Student: Which surface of the target, a SnoaL-like domain, does this 87-residue minibinder cover?

The target reads: MKTRAEELTNPAVQAVVAAMRDGNREAFFAAFAPSAELTDDGHPQPLEQWADREIFQAHGHLDVEREDNNGLELVGPFHSDQWDMKTMWRFRVINGRVQRLDVSAL

The starting binder reads: NRRGGGRELTPEEKRAVEEVRRFIEKYLKRPELFEALDPNDPDAIRARRYIRLWRSLSPEEKAKYAMKQMKFFKDFAFKVERALRRQ

Computed backbone of the complex, before any changes:
Amino acid sequence: MKTRAEELTNPAVQAVVAAMRDGNREAFFAAFAPSAELTDDGHPQPLEQWADREIFQAHGHLDVEREDNNGLELVGPFHSDQWDMKTMWRFRVINGRVQRLDVSAL
Amino acid sequence: NRRGGGRELTPEEKRAVEEVRRFIEKYLKRPELFEALDPNDPDAIRARRYIRLWRSLSPEEKAKYAMKQMKFFKDFAFKVERALRRQ
């Protein structure tokens, strides 16, 4: 069962998922705090380079199957030119902006 | 079956799957080869992820990914060899 981006509980998380679906680079980065941290499979990555590579150049987006922890944890397939795989996305949101995002392949 | 899933792989697909299988086995037997690269190198992250996921892929998924990833694996093997020469 899929959860549409409009139905997600946390507004910052919703903005990230929608921006990926829409390929909207400006909206994507606007959801993050300036010093936001990102990990990919536990490895720290620079957010802007990671997003450009995995989302905007590789056309990546997430279909959310489940949200947990008040909408801060998402599970679902990540689709891109490189991947079609189940993923876990864990967000820390402070003052309406994403401060940390941990993405992992399941 | 002209439209069916589960058809036999083409010779090209079989070759791609075999090449990727050999790559996977090399790095499973010799995981220290990754230590020549920065663990946060996005190419190393991609390679480790693919190796981890390979065992769970169906034959059709293996063919699909092998066809999409052949250039990456060839480039990655070259990158690792270059890094090893600098140690």

Tutor: It covers an aspartate-rich patch, mostly strands and loops: target Asp40, Asp41, His43 to Gln45, Ser80 to Met85, Ala105 and Leu106, plus helical Arg53. The binder faces it with helices 3 and 4 and the loop before helix 3. Every structure and outcome here is computed, not measured.

Student: Will Ile45→Glu let the binder engage the target more strongly?

Tutor: No, far less strongly, by prediction. Binder Ile45, in helix 3, rests against target His43 and Gln45; with glutamate, no reliable complex emerges. A negative charge probably suits this acidic surface poorly. The starting design remains the incumbent, our best so far.

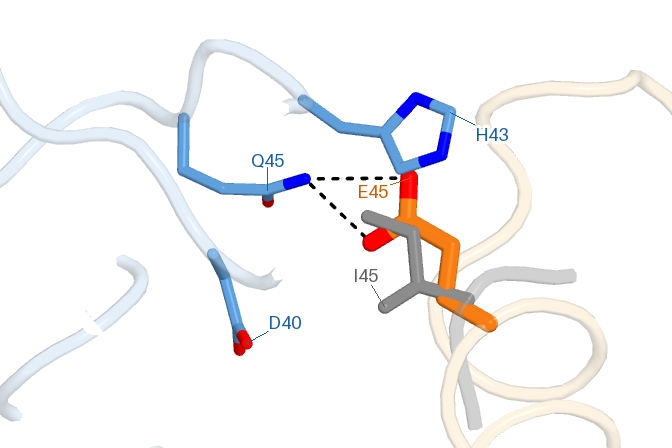
Ile45→Glu, with the old side chain gray, the new one orange, and target Asp40, His43 and Gln45 blue. Here and below, any dashes link polar atoms that lie close in one sampled model; some don't hold up in repeat predictions, and the text doesn't count them.

Student: Is Pro39→Thr with Arg49→Lys a favourable change?

Tutor: No, it is predicted to be unfavourable, and the incumbent stays. Binder loop residue 39 loses its backbone hydrogen bond to target His43. In helix 3, Arg49 forms salt bridges with target Asp40 and Asp41 and lies against Trp83, Met85 and Ala105; lysine gives up the Asp41 bridge and the Met85 contact. This candidate cannot apportion the cost between its mutations.

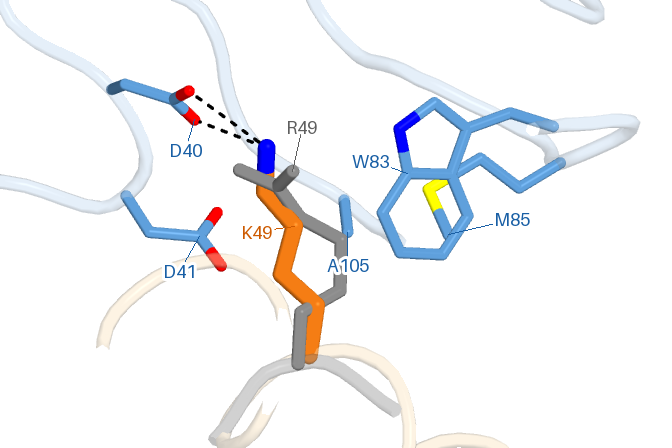
Arg49→Lys beside target Asp40, Asp41, Trp83, Met85 and Ala105.

Student: Does Tyr50→Ala impair binding?

Tutor: No, it improves predicted binding and joins the incumbent. The helix 3 tyrosine leans on target Trp83, which alanine only grazes. Binder Leu53 now reaches target Met85, while binder Tyr65 loses its hydrogen bond to the target's Asp84 backbone. Removing the bulky ring may let the helix settle better.

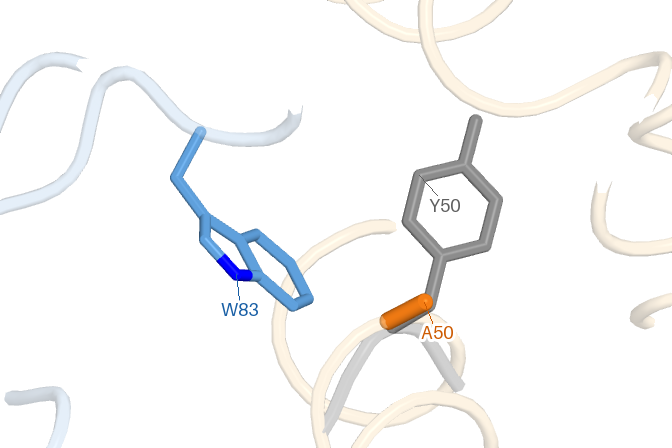
Tyr50→Ala beside target Trp83.

Student: Is the candidate with Ile45→Val and Arg49→Glu predicted to bind more strongly?

Tutor: No, it appears far weaker and is dropped. The model cannot place it with confidence, so neither isoleucine's packing nor arginine's salt bridges have a clear replacement. Reversing the charge beside target Asp40 and Asp41 is a plausible cause, though the pair does not isolate it.

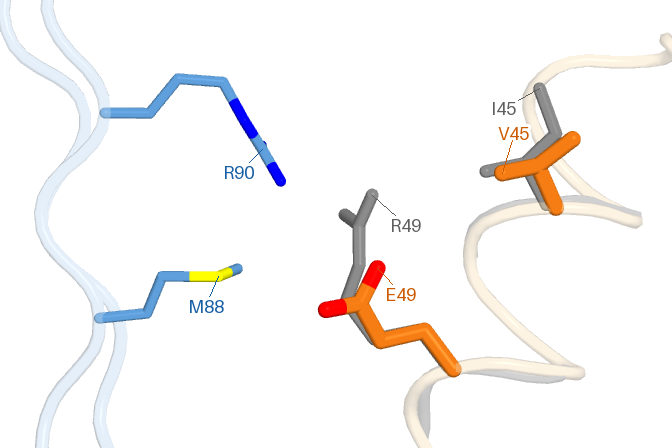
Arg49→Glu and Ile45→Val with target Met88 and Arg90, the old binder overlaid on the new pose.

Student: Will Arg49→Lys with Lys68→His strengthen engagement?

Tutor: No, predicted binding is far weaker, and neither is kept. Lys49 again lacks the bridge to target Asp41. In the incumbent's helix 4, Lys68 hydrogen-bonds to the target's Ser80 and Trp83 backbones, lies along Asp81 and Gln82, and pairs with Asp84. Histidine, shorter and mostly neutral, merely brushes Asp81. New contacts from binder Arg46, Tyr65 and Gln69 apparently cannot compensate.

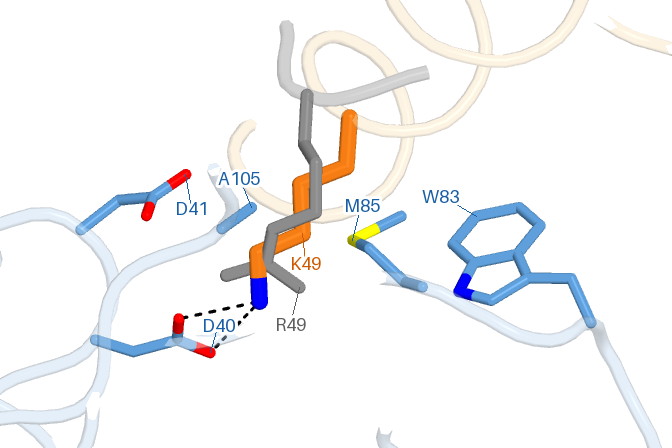
Arg49→Lys among target Asp40, Asp41, Trp83, Met85 and Ala105.

Student: Are Phe34→Leu and Ser56→Gly together favourable?

Tutor: Yes, the prediction is favourable, and both enter the incumbent. Binder position 34 is in helix 2 and position 56 in helix 3. Neither keeps contact with the target before or after, so the contacts do not explain the gain, and neither mutation can claim it alone.

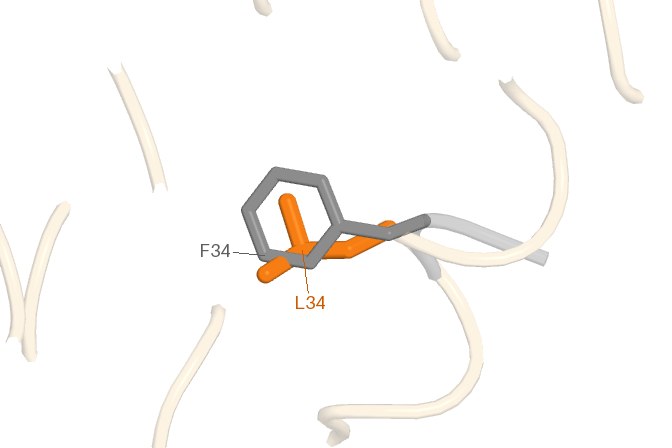
Phe34→Leu, with no target residue near enough to draw.

Student: Does Phe78→Pro impair binding?

Tutor: No, computed binding is essentially intact, and the incumbent stands. Proline can disrupt a helix, but neither residue at this helix 4 position steadily touches the target, which may be why it is tolerated.

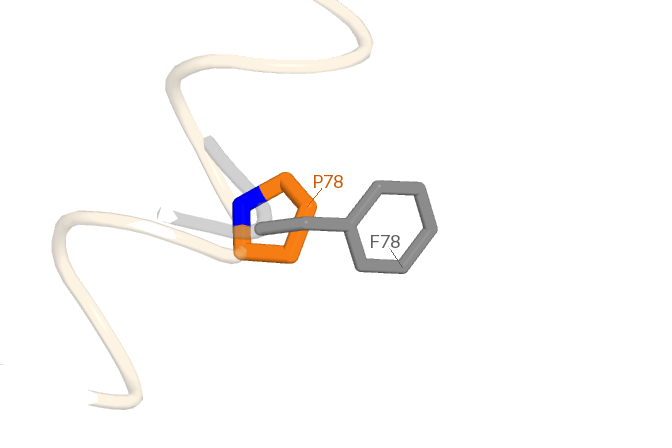
Phe78→Pro, with no target residue in drawing range.

Student: Is the Arg49→Asn candidate predicted to bind more strongly?

Tutor: No, it appears far weaker, so arginine stays. No trustworthy bound arrangement is found. Short, neutral asparagine presumably can neither replace the salt bridges to target Asp40 and Asp41 nor stretch along Trp83.

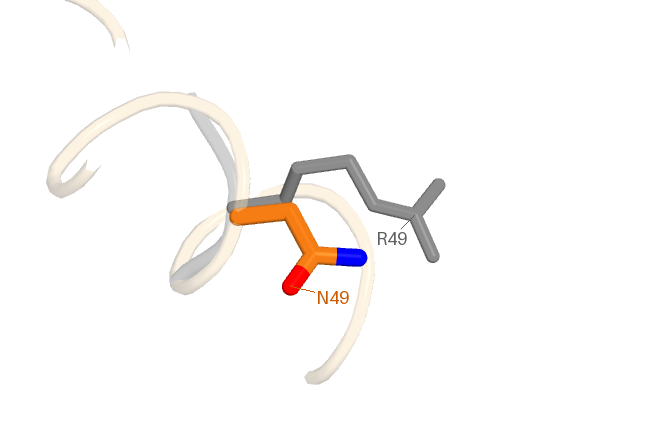
Arg49→Asn, with the old binder superimposed on the new pose.

Student: Will Ile45→Val alone let the binder engage more strongly?

Tutor: No, about as strongly in the model, so the incumbent keeps isoleucine. Valine holds on to target His43 but loses Gln45, suggesting that a smaller branched, nonpolar group suffices. This also points to Arg49→Glu as the main burden in the earlier pair.

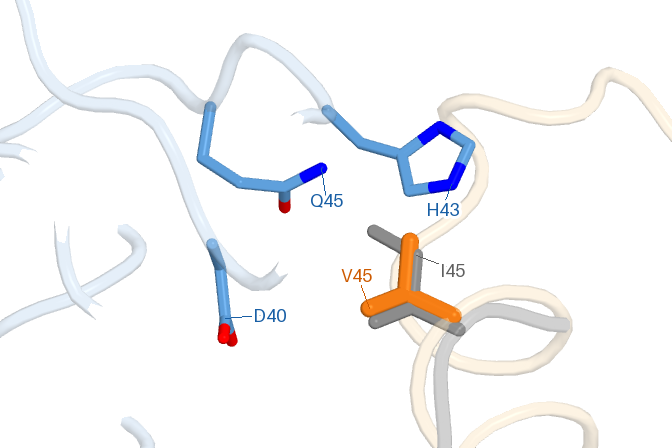
Ile45→Val beside target Asp40, His43 and Gln45.

Student: Is Ile45→Ser favourable for binding?

Tutor: No, it is predicted to be highly unfavourable and is set aside. Serine only skims target His43 and Gln45, where isoleucine packs. Binder Pro39 loses its backbone hydrogen bond to that histidine, although binder Arg48 gains a hydrogen bond there. Taken with valine and glutamate, this suggests the position needs nonpolar bulk.

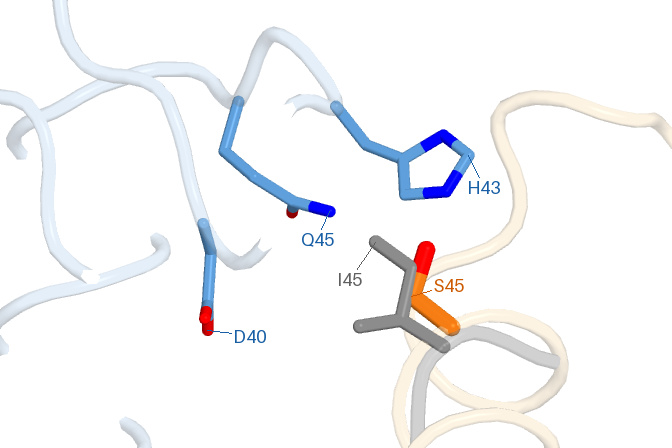
Ile45→Ser beside target Asp40, His43 and Gln45.

Student: Does Arg49→Pro impair binding?

Tutor: Yes, predicted binding is severely impaired, and the incumbent holds. The binder's placement becomes uncertain. Proline removes the charge that pairs with target Asp40 and Asp41 and, lacking a backbone amide hydrogen, may also distort helix 3.

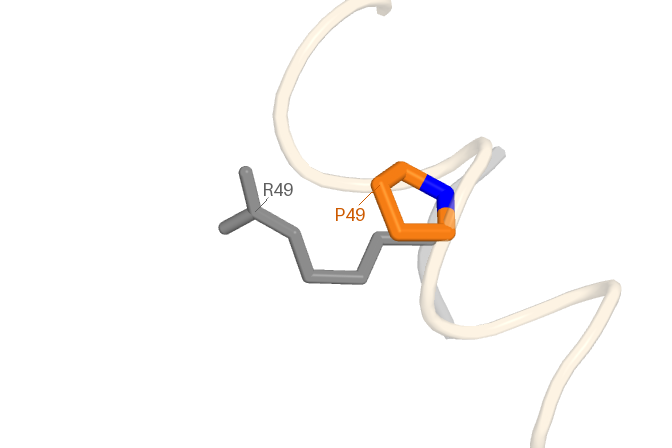
Arg49→Pro, with the old binder aligned to the new pose.

Student: Is the Arg49→His candidate expected to bind more strongly?

Tutor: No, it is expected to bind far more weakly and is not retained. Arginine's contacts give way to no dependable interface. Histidine is probably too short and too seldom charged to serve the target's aspartates.

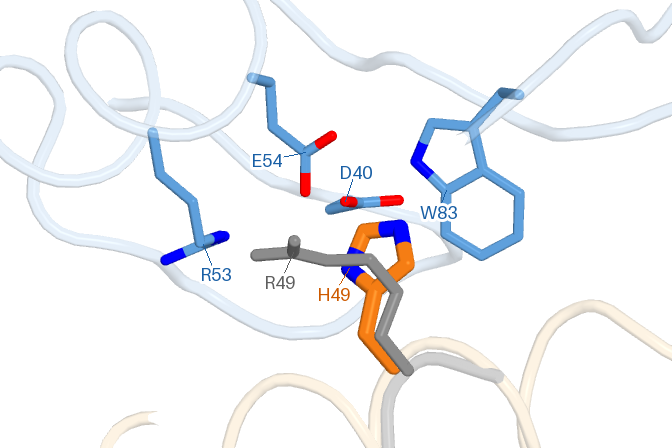
Arg49→His with target Asp40, Arg53, Glu54 and Trp83, the old binder overlaid on the new pose.

Student: Will Arg49→Lys by itself strengthen engagement?

Tutor: No, modelled binding weakens, so arginine remains. Lysine bridges to target Asp40 but only rests against Asp41 and leaves Met85, while binder Arg46 gains a hydrogen bond to target Gln82. Positive charge seems to preserve the docking, with arginine's broad guanidinium group better able to span the neighbouring aspartates.

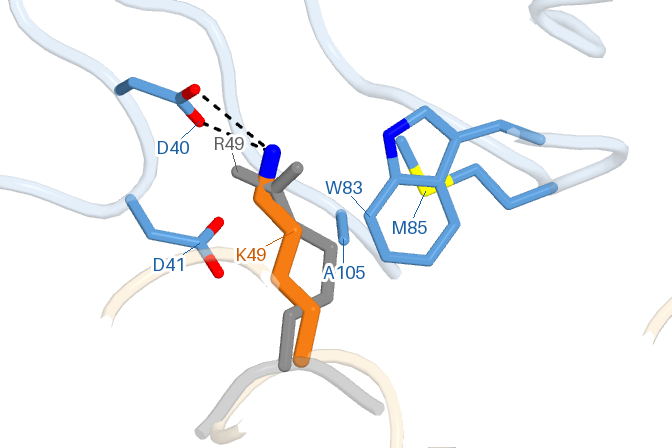
Arg49→Lys facing target Asp40, Asp41, Trp83, Met85 and Ala105.

Student: Is Tyr65→Met a favourable change?

Tutor: Yes, it is computed to be favourable, and this candidate becomes the incumbent. The helix 4 tyrosine sits against target Trp83, which methionine scarcely meets. Binder Ala50 and Gln69 now press on that tryptophan, and binder Leu53 reaches target Ala105. A slimmer, flexible side chain may let its neighbours close in.

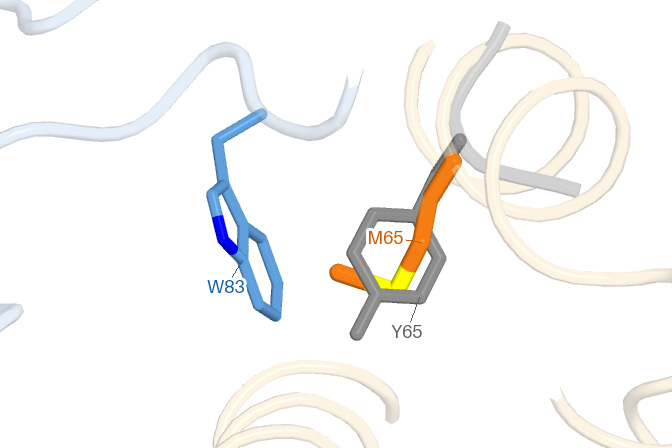
Tyr65→Met beside target Trp83.

Student: Does Gly4→Glu impair binding?

Tutor: No, predicted binding is about the same, and the incumbent is unchanged. This loop position near the binder's amino terminus has no lasting target contact with either residue, so the added charge probably goes unfelt.

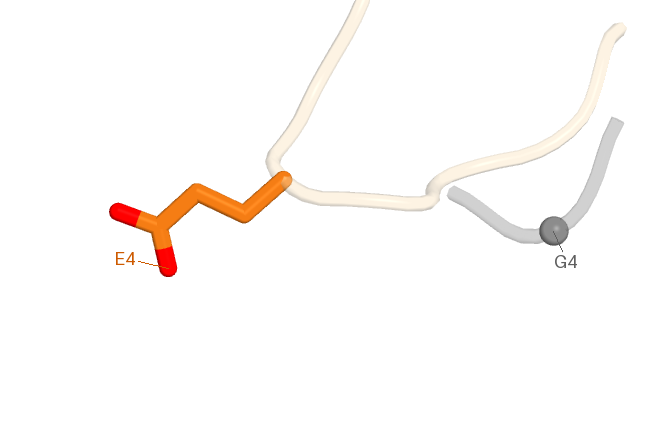
Gly4→Glu, with the old binder superimposed on the new pose.

Student: Is the candidate with Arg49→Ile and Lys68→Ser predicted to bind more strongly?

Tutor: No, it appears far weaker and is discarded. No convincing complex forms in the model. The pair removes the charges that meet target Asp40, Asp41 and Asp84, a likely cause, though each mutation's share is unknown.

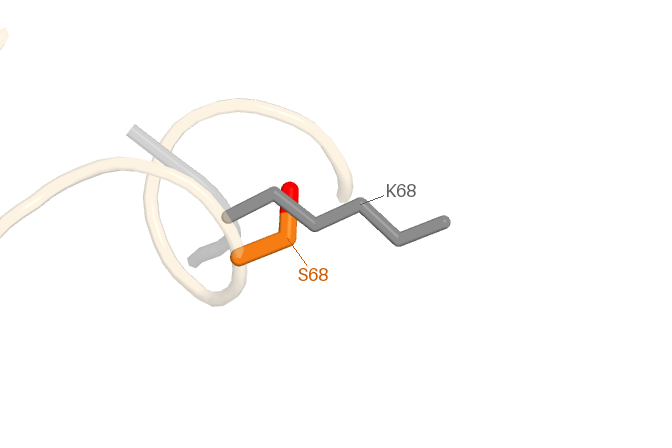
Lys68→Ser, with the old binder aligned to the new pose.

Student: Which design ranks highest overall?

Tutor: The one carrying Phe34→Leu, Tyr50→Ala, Ser56→Gly and Tyr65→Met. It is predicted to bind far better than the start, with a confidently modelled interface.

Its sequence is: NRRGGGRELTPEEKRAVEEVRRFIEKYLKRPELLEALDPNDPDAIRARRAIRLWRGLSPEEKAKMAMKQMKFFKDFAFKVERALRRQ

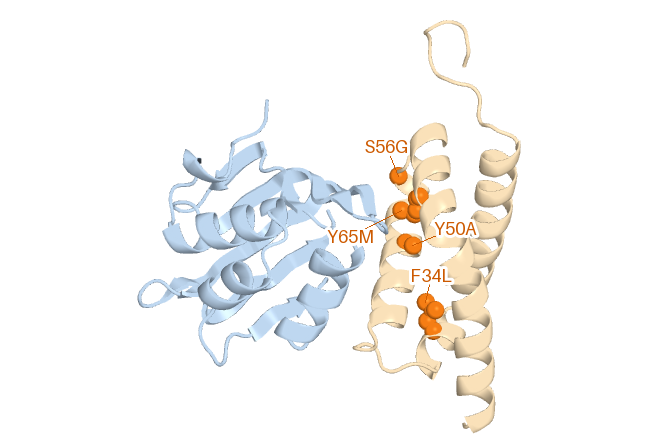
The whole final complex, with the target pale blue, the binder pale orange and side chains that differ from the start as orange spheres.

Student: What does this target want from a binder?

Tutor: The predictions favour positive side chains facing its aspartates, above all arginine at binder position 49, spanning target Asp40 and Asp41. Lysine there is a partial substitute, and candidates with any other replacement tried fare far worse. Binder Arg52 also pairs with target Asp41, and binder Lys64 and Lys68 with target Asp84, although none of these is tested alone.

At binder position 45, they favour branched, nonpolar isoleucine or valine against target His43, which also hydrogen-bonds with binder Pro39 and Asn40. Around target Trp83, they prefer alanine at binder position 50 and methionine at 65 to tyrosines, apparently because neighbouring residues then pack more closely. They disfavour serine or glutamate at binder position 45, and any loss of charge or reach at 49.